The surface this nanobody covers on bacterial phosphopantetheine adenylyltransferase, an enzyme of coenzyme A synthesis, takes in one face of a helix, the ends of several strands and the neighbouring loops, which are rich in charged residues. All structures and binding changes described here are computed, and none has been measured.

The target's sequence: MKKIVTYPGTFDPITNGHLEIIERASKIFDEVAVLVAKRDEKNTLFSLDERIEIVKSCVTHIKNVKVDKLDKLLVDYLKEHKINLVLRGLRSYKDFEYEKEMFEANITMLKDLEIIFMIATPHTAFISSSLIKEIALNGGDVSQFVPKEVNKRLKEKLRR

The starting nanobody's sequence: QVQLVESGGGLVQPGGSLRLSCAASGFSIIYYIMNWYRQVPGQGLEWVTSIFVNGNTRYADSVKGRFTVSRDNPKSTVSLQMNSLKPEDTGVYYCMARDALSYEDRHWGQGTQVTVSS

Residues are numbered sequentially along each chain, without an antibody numbering scheme. The binder meets the target through three loops, CDR1, CDR2 and CDR3. Every mutation is in the binder, and each design is made from and compared with the best design so far, initially the starting one.

Is predicted binding lower or higher after p.Ser102Ala and p.Glu104Ser in CDR3? Much lower. The binder's Ser102 only grazes the target's Thr10, but its Glu104 forms a salt bridge with the target's Arg91. Serine is too short and lacks the charge to replace that bridge, which may explain the loss, although the variant has no reliable pose to inspect.

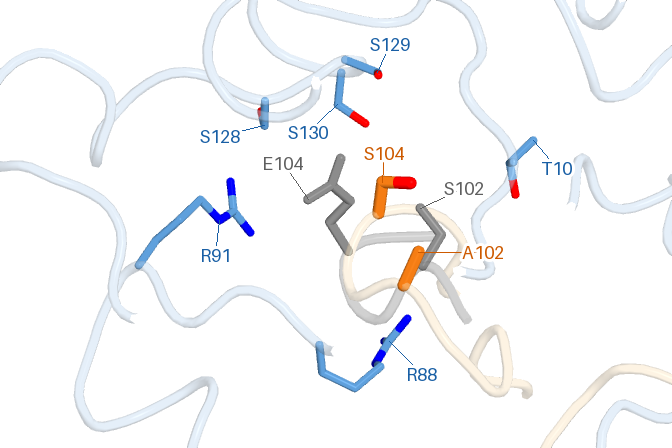
The sites of p.Glu104Ser and p.Ser102Ala near the target's Thr10 and Arg91, with old side chains gray, new ones orange and target residues blue. Throughout, dashed lines are the polar contacts of just the one model drawn; the discussion ignores those that don't recur across predictions.

Is the design with p.Gly26Ser in CDR1 and p.Arg58Tyr in CDR2 a stronger predicted binder? No, it is weaker. The binder's Gly26 brushes the target's Lys42 and Asn43, whereas serine holds no steady contact. Its Arg58 lightly meets the target's Glu104, while tyrosine hydrogen-bonds to the target's Thr108. The whole pose differs, so the new bond cannot simply be added to the old interface.

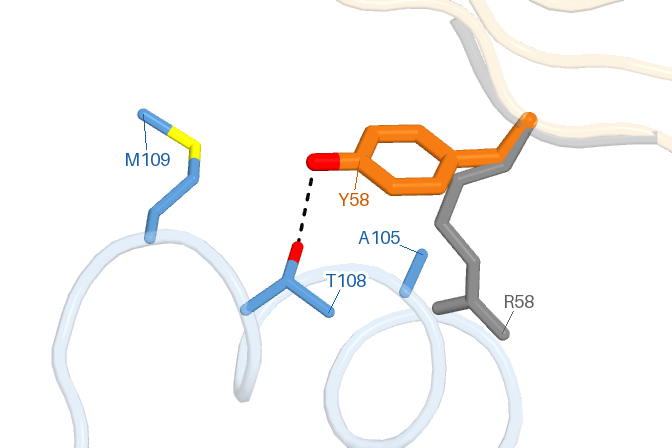
p.Arg58Tyr beside the target's Ala105, Thr108 and Met109.

Could you say whether p.Tyr31Trp in CDR1 and p.Tyr103Met in CDR3 favour predicted binding? No, they are strongly unfavourable. The binder's Tyr31 rests against the target's Arg39 and Leu73, and its Tyr103 lies along the target's Tyr98 and Glu99, hydrogen-bonding to the latter. Tryptophan needs more room and methionine lacks the hydroxyl. Either could matter, as the model cannot place this variant with confidence.

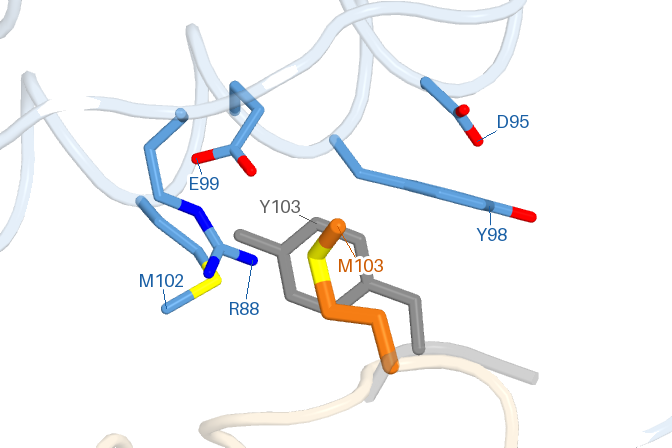
p.Tyr103Met near the target's Tyr98 and Glu99.

What is the net predicted effect of p.Phe27Tyr, p.Ser28Asn, p.Ile30Gln and p.Tyr103Phe? A large loss, with no dependable pose. In CDR1, the binder's Phe27 and Ile30 make only glancing contacts, and the backbone of its Ser28 bonds to the target's Asp40. Phenylalanine at binder position 103 keeps the ring but drops the hydroxyl that can bond to the target's Glu99, one suspect among four.

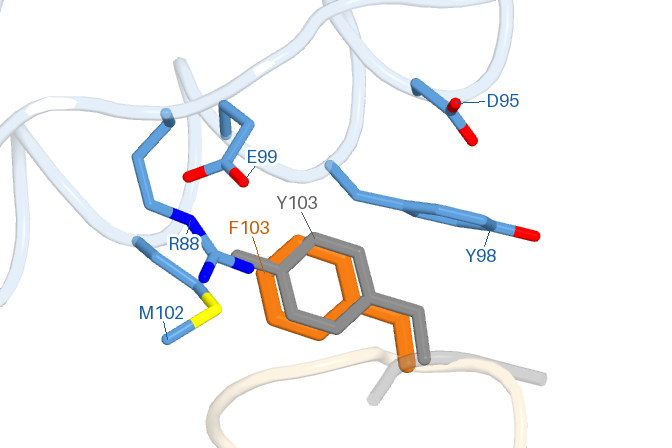
p.Tyr103Phe beside the target's Asp95, Tyr98 and Glu99.

Does predicted binding fall or rise with p.Phe52Tyr in CDR2 and p.Asp99Gly in CDR3? It falls sharply. The binder's Phe52 sits against the target's Ala105, and its Asp99 pairs with the target's Arg39. The mutations add a hydroxyl at a nonpolar contact, remove a charge and loosen the backbone. With the resulting pose uncertain, these effects cannot be separated.

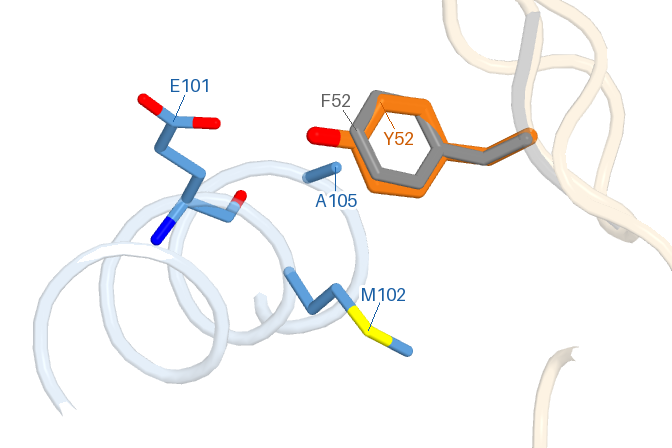
p.Phe52Tyr near the target's Glu101, Met102 and Ala105.

Do p.Phe27Leu, p.Tyr31Arg, p.Asn56Pro and p.Tyr103Phe make a stronger predicted binder? No, a far weaker one, again without a trustworthy pose. The binder's Asn56, in CDR2, hydrogen-bonds to the target's Thr108 and Ala105 backbone, which a proline side chain cannot do. Arginine at binder position 31 would bring positive charge near the target's Arg39, and position 103 again lacks its hydroxyl.

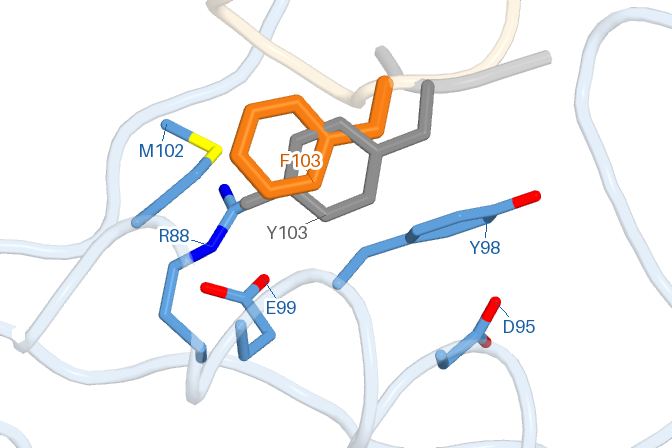
p.Tyr103Phe with the target's Arg88, Tyr98 and Glu99.

Are p.Val53Pro and p.Asn54Ile in CDR2 favourable for predicted binding? Yes, favourable. The binder's Val53 lies against the target's Leu73, while proline meets the target's Met102. The binder's Asn54 touches the target's Met109 and bonds to the Ala105 backbone, while isoleucine gives up the bond and nestles against that alanine. This nonpolar helix face plausibly suits hydrocarbon side chains, and proline may steady the loop. Both mutations are carried forward.

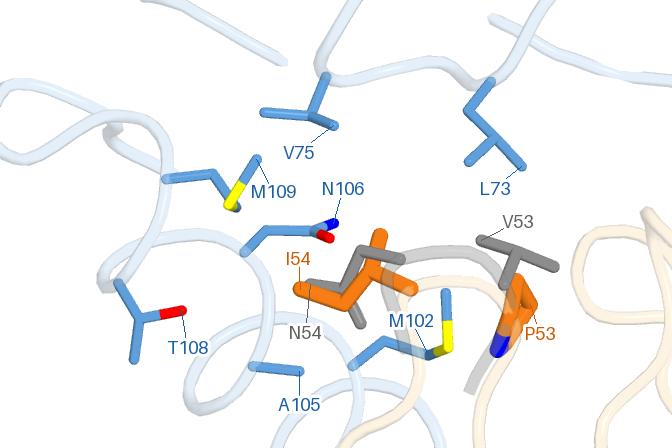
p.Asn54Ile and p.Val53Pro among the target's Leu73, Met102, Ala105 and Met109.

What happens to predicted binding when the best design so far receives p.Arg58Gly and p.Arg98Pro? There is a large net loss. The binder's Arg58 now forms a salt bridge with the target's Glu104, and its Arg98, in CDR3, both leans on and hydrogen-bonds to the target's Tyr98. Neither replacement has the reach or polar groups to do the same, and no convincing pose emerges.

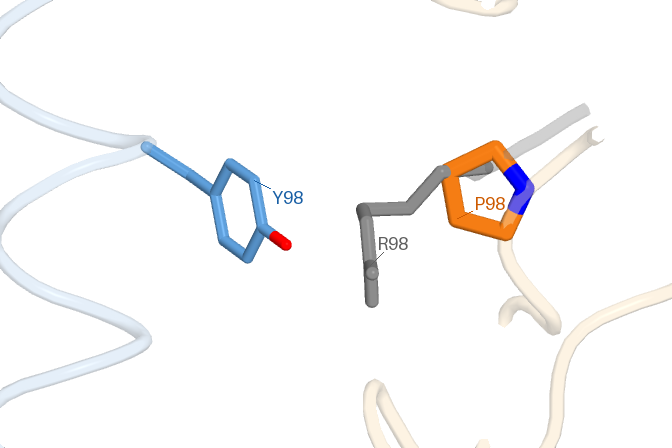
p.Arg98Pro beside the target's Tyr98.

Is predicted binding lower or higher after p.Asn56Ile and p.Leu101Ile? Neither; it is essentially the same. Binder position 56 trades contact with the target's Ala105 for Thr108. In CDR3, Ile101 keeps leucine's contact with the target's Pro8 and its backbone bond to Arg88, and adds Gly9. The binder's Tyr103, meanwhile, loses touch with the target's Asp95. Gains and losses appear to cancel, and the pair is not retained.

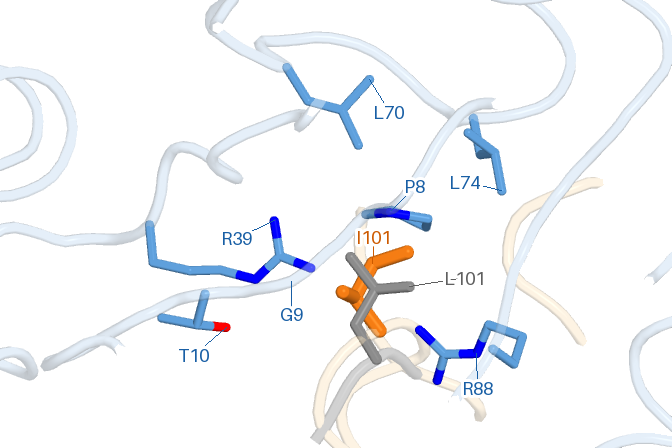
p.Leu101Ile near the target's Pro8, Gly9 and Arg88.

Is the design with p.Ser28Ala and p.Ser102Asp expected to bind more strongly? Yes, more strongly. Binder position 28 bonds to the target's Asp40 through its backbone, so alanine preserves the link. The binder's Asp102 turns a glancing contact with the target's Thr10 into a hydrogen bond, and its Asn56 gains one to the target's Glu101 backbone. These bonds may account for the gain, and both mutations stay.

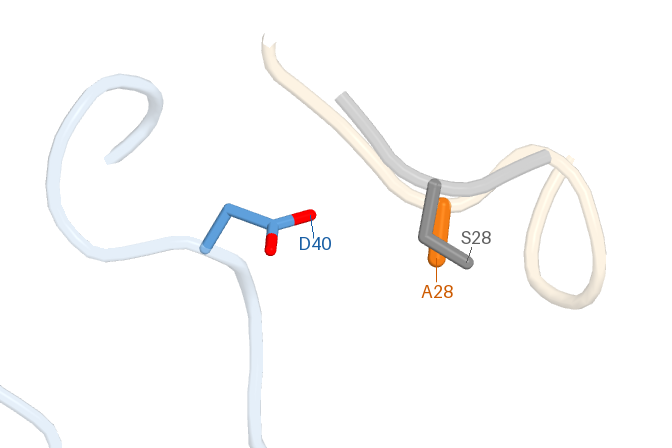
p.Ser28Ala beside the target's Asp40.

Could you say whether p.Asn56Ile together with p.Glu104Pro favours predicted binding? No, the pair is very unfavourable. Binder position 56 exchanges its contacts with the target's Glu101 and Ala105 for Met109. The binder's Glu104 pairs with the target's Arg91 and bonds to Ser128, but proline merely skims the target's Tyr98. Since p.Asn56Ile was tolerated in an earlier pair, proline is the likelier cause.

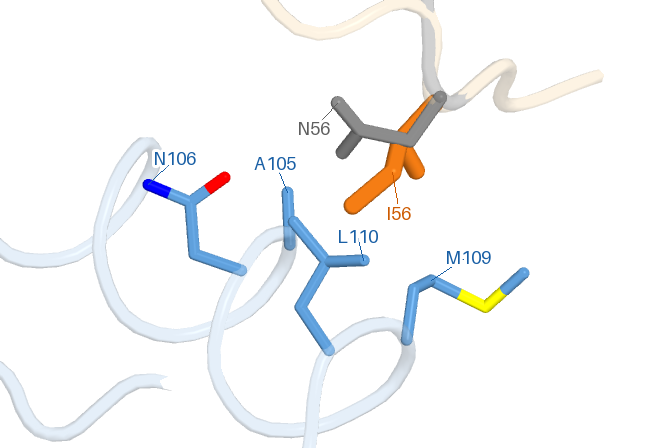
p.Asn56Ile near the target's Ala105 and Met109.

What is the net predicted effect of p.Tyr32Gly and p.Tyr103Ala? A large loss. In CDR1, glycine gives up the binder's light contacts with the target's Arg39 and Asn43. Alanine at binder position 103 still reaches the target's Tyr98 but loses Asp95 and Glu99, including the hydrogen bond. CDR1 also loses contacts with the target's Asp40 and Leu73, so removing the two rings seems to unsettle both loops.

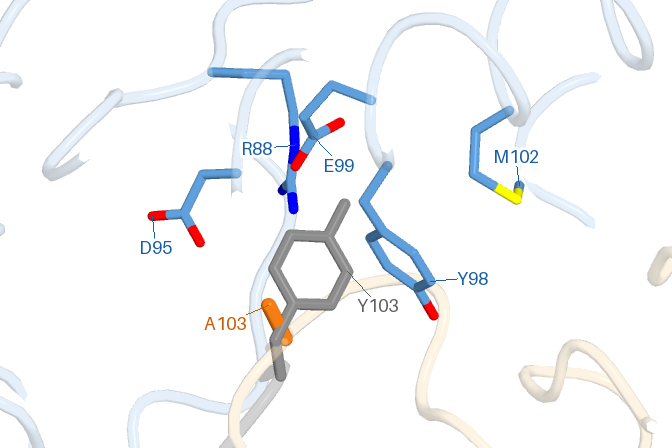
p.Tyr103Ala with the target's Asp95, Tyr98 and Glu99.

Does predicted binding fall or rise with p.Gly26Thr and p.Ala100Val? It falls a long way. Binder position 26 swaps one faint contact for another. In CDR3, Val100 keeps alanine's contact with the target's Met102 and adds a backbone bond to Arg88, so the local contacts do not explain the result. The cost may lie elsewhere: the binder's Ala28 loses the target's Asp40, and its Tyr31 leaves the target's Lys72 and Leu73.

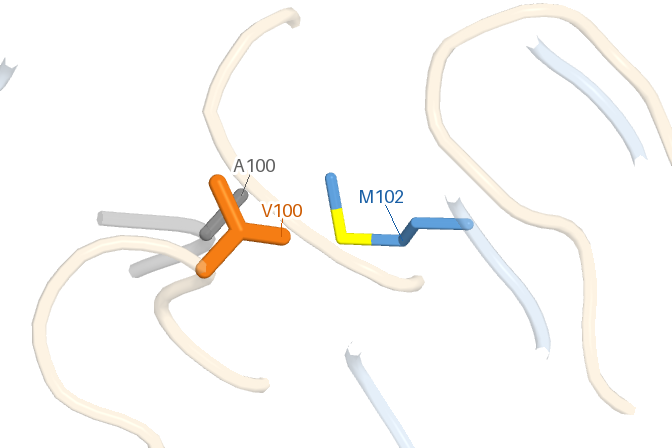
p.Ala100Val beside the target's Met102.

Do p.Arg58Leu and p.Glu104Pro make a stronger predicted binder? No, a much weaker one. The binder's Arg58, here paired with the target's Glu101, becomes a leucine with no lasting contact. Proline at binder position 104 only brushes the target's Arg91 and loses the bond to Ser128. Two salt bridges disappear and the pose shifts, suggesting that these charges help hold the binder in position.

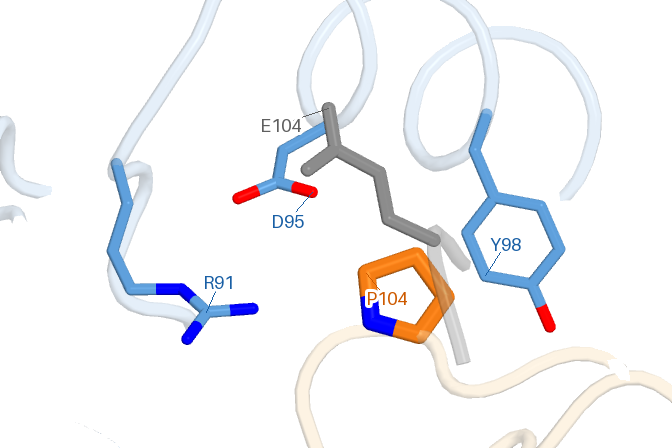
p.Glu104Pro near the target's Arg91, Asp95 and Tyr98.

Are p.Ile33Thr, p.Asn56Ile, p.Leu101Ile and p.Arg106Lys favourable for predicted binding? Yes, favourable. The binder's Ile56 gives up a hydrogen bond but covers the target's Ala105 and Thr108, its Phe52 regains Ala105, and its Gly26 backbone bonds to the target's Asn43. The binder's Ile101 keeps leucine's contacts, while positions 33 and 106 have little or no contact before or after. Closer coverage of the helix may help, but the two isoleucines were neutral in an earlier background, so no single mutation earns the credit. All four are carried forward.

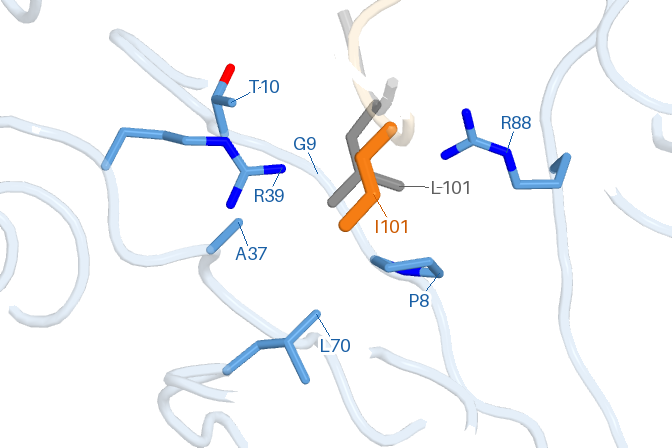
p.Leu101Ile among the target's Pro8, Gly9, Thr10 and Arg88.

What is the net predicted effect of p.Tyr31Arg and p.Asp99Trp? A large loss. The binder's Arg31 keeps the target's Leu73 and bonds to the Lys38 and Leu70 backbones, but gives up tyrosine's contacts with Arg39 and Lys72. The binder's Trp99 bonds to the target's Thr10 and lies against Arg39 without aspartate's salt bridge. The binder's Asp105 picks up that arginine, yet the new contacts apparently fail to compensate.

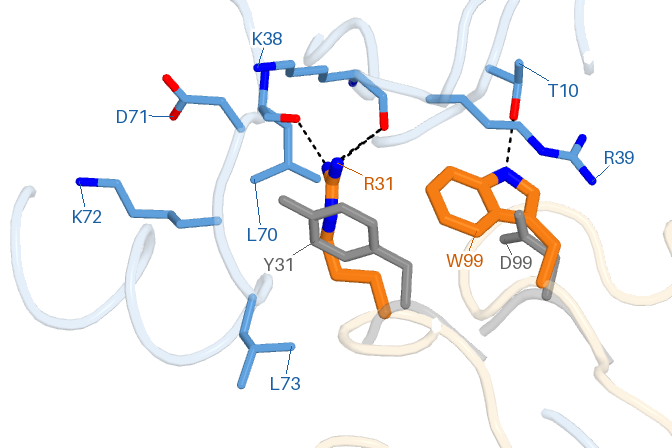
p.Tyr31Arg and p.Asp99Trp near the target's Thr10, Lys38, Arg39 and Leu73.

Is predicted binding lower or higher after p.Ala28Asn and p.Tyr103Arg? Neither; it is about the same. The binder's Asn28 keeps the backbone bond to the target's Asp40. Its Arg103 lies along the target's Asp95, Tyr98 and Glu99 as tyrosine does, and forms salt bridges with both acids. It also approaches the target's Arg88 and Arg91, where repulsion may offset the attraction. The best design so far is unchanged.

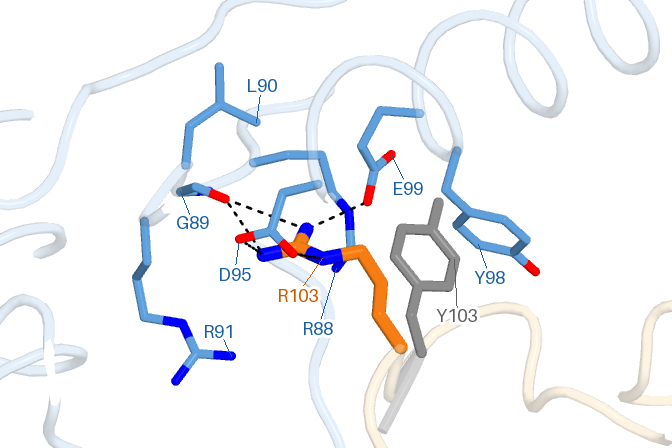
p.Tyr103Arg among the target's Arg88, Arg91, Asp95 and Glu99.

Is the design with p.Ile101Trp and p.Tyr103Val a stronger predicted binder? No, it is far weaker. The binder's Trp101 keeps isoleucine's contacts and also reaches the target's Leu70 and Leu74. However, its Val103 loses the target's Glu99, and its Tyr31 loses the target's Asp71, Lys72 and Leu73. The missing hydrogen bond to Glu99 may be responsible, or the larger ring may displace CDR1.

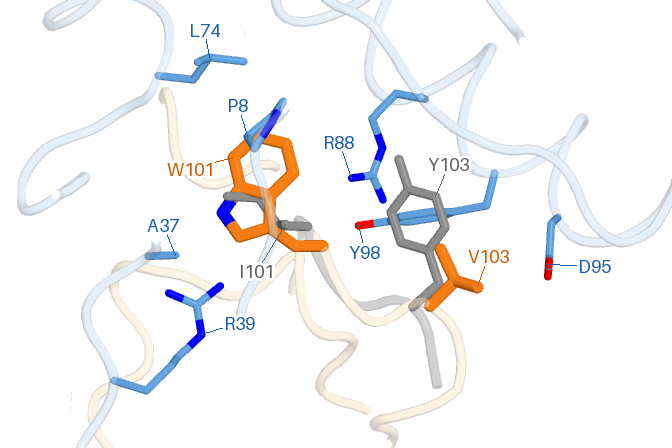
p.Ile101Trp and p.Tyr103Val with the target's Pro8, Leu74, Asp95 and Tyr98.

The best design overall carries p.Ser28Ala, p.Ile33Thr, p.Val53Pro, p.Asn54Ile, p.Asn56Ile, p.Leu101Ile, p.Ser102Asp and p.Arg106Lys. It is predicted to bind far better than the starting nanobody, with a confidently modelled interface.

Its sequence: QVQLVESGGGLVQPGGSLRLSCAASGFAIIYYTMNWYRQVPGQGLEWVTSIFPIGITRYADSVKGRFTVSRDNPKSTVSLQMNSLKPEDTGVYYCMARDAIDYEDKHWGQGTQVTVSS

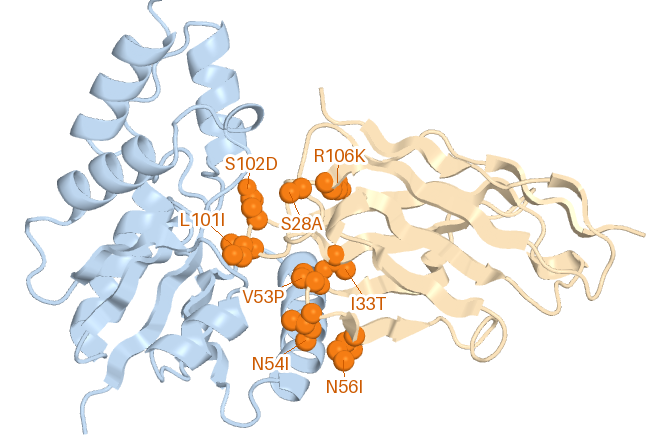
The whole final complex, with the target pale blue, the binder pale orange and side chains that differ from the start shown as orange spheres.

What, then, does this target want? The predictions favour nonpolar CDR2 side chains, the binder's Phe52, Pro53, Ile54 and Ile56, over the target's Leu73, Met102, Ala105, Thr108 and Met109. In CDR3, they favour a small Ala100 against the target's Met102 and leucine or isoleucine at 101 against the target's Pro8 and Gly9. Binder position 103 appears to need a long side chain that can donate a hydrogen bond to the target's Glu99: tyrosine serves, and arginine is tolerated.

Around these, the predictions favour keeping complementary charges, with the binder's Asp99 at the target's Arg39, its Glu104 at the target's Arg91 and its Arg58 near the target's Glu101 and Glu104. They also favour the binder's Arg98 on the target's Tyr98 and its Tyr31 among the target's Arg39, Lys72 and Leu73. Binder position 28 bonds through its backbone and is less particular.

Because mutations always come in groups, these preferences are inferences. The changes to avoid are those found in designs with weaker predicted binding: removing the paired charges, replacing the binder's Tyr31, making position 103 nonpolar, or adding bulk at 100 or 101.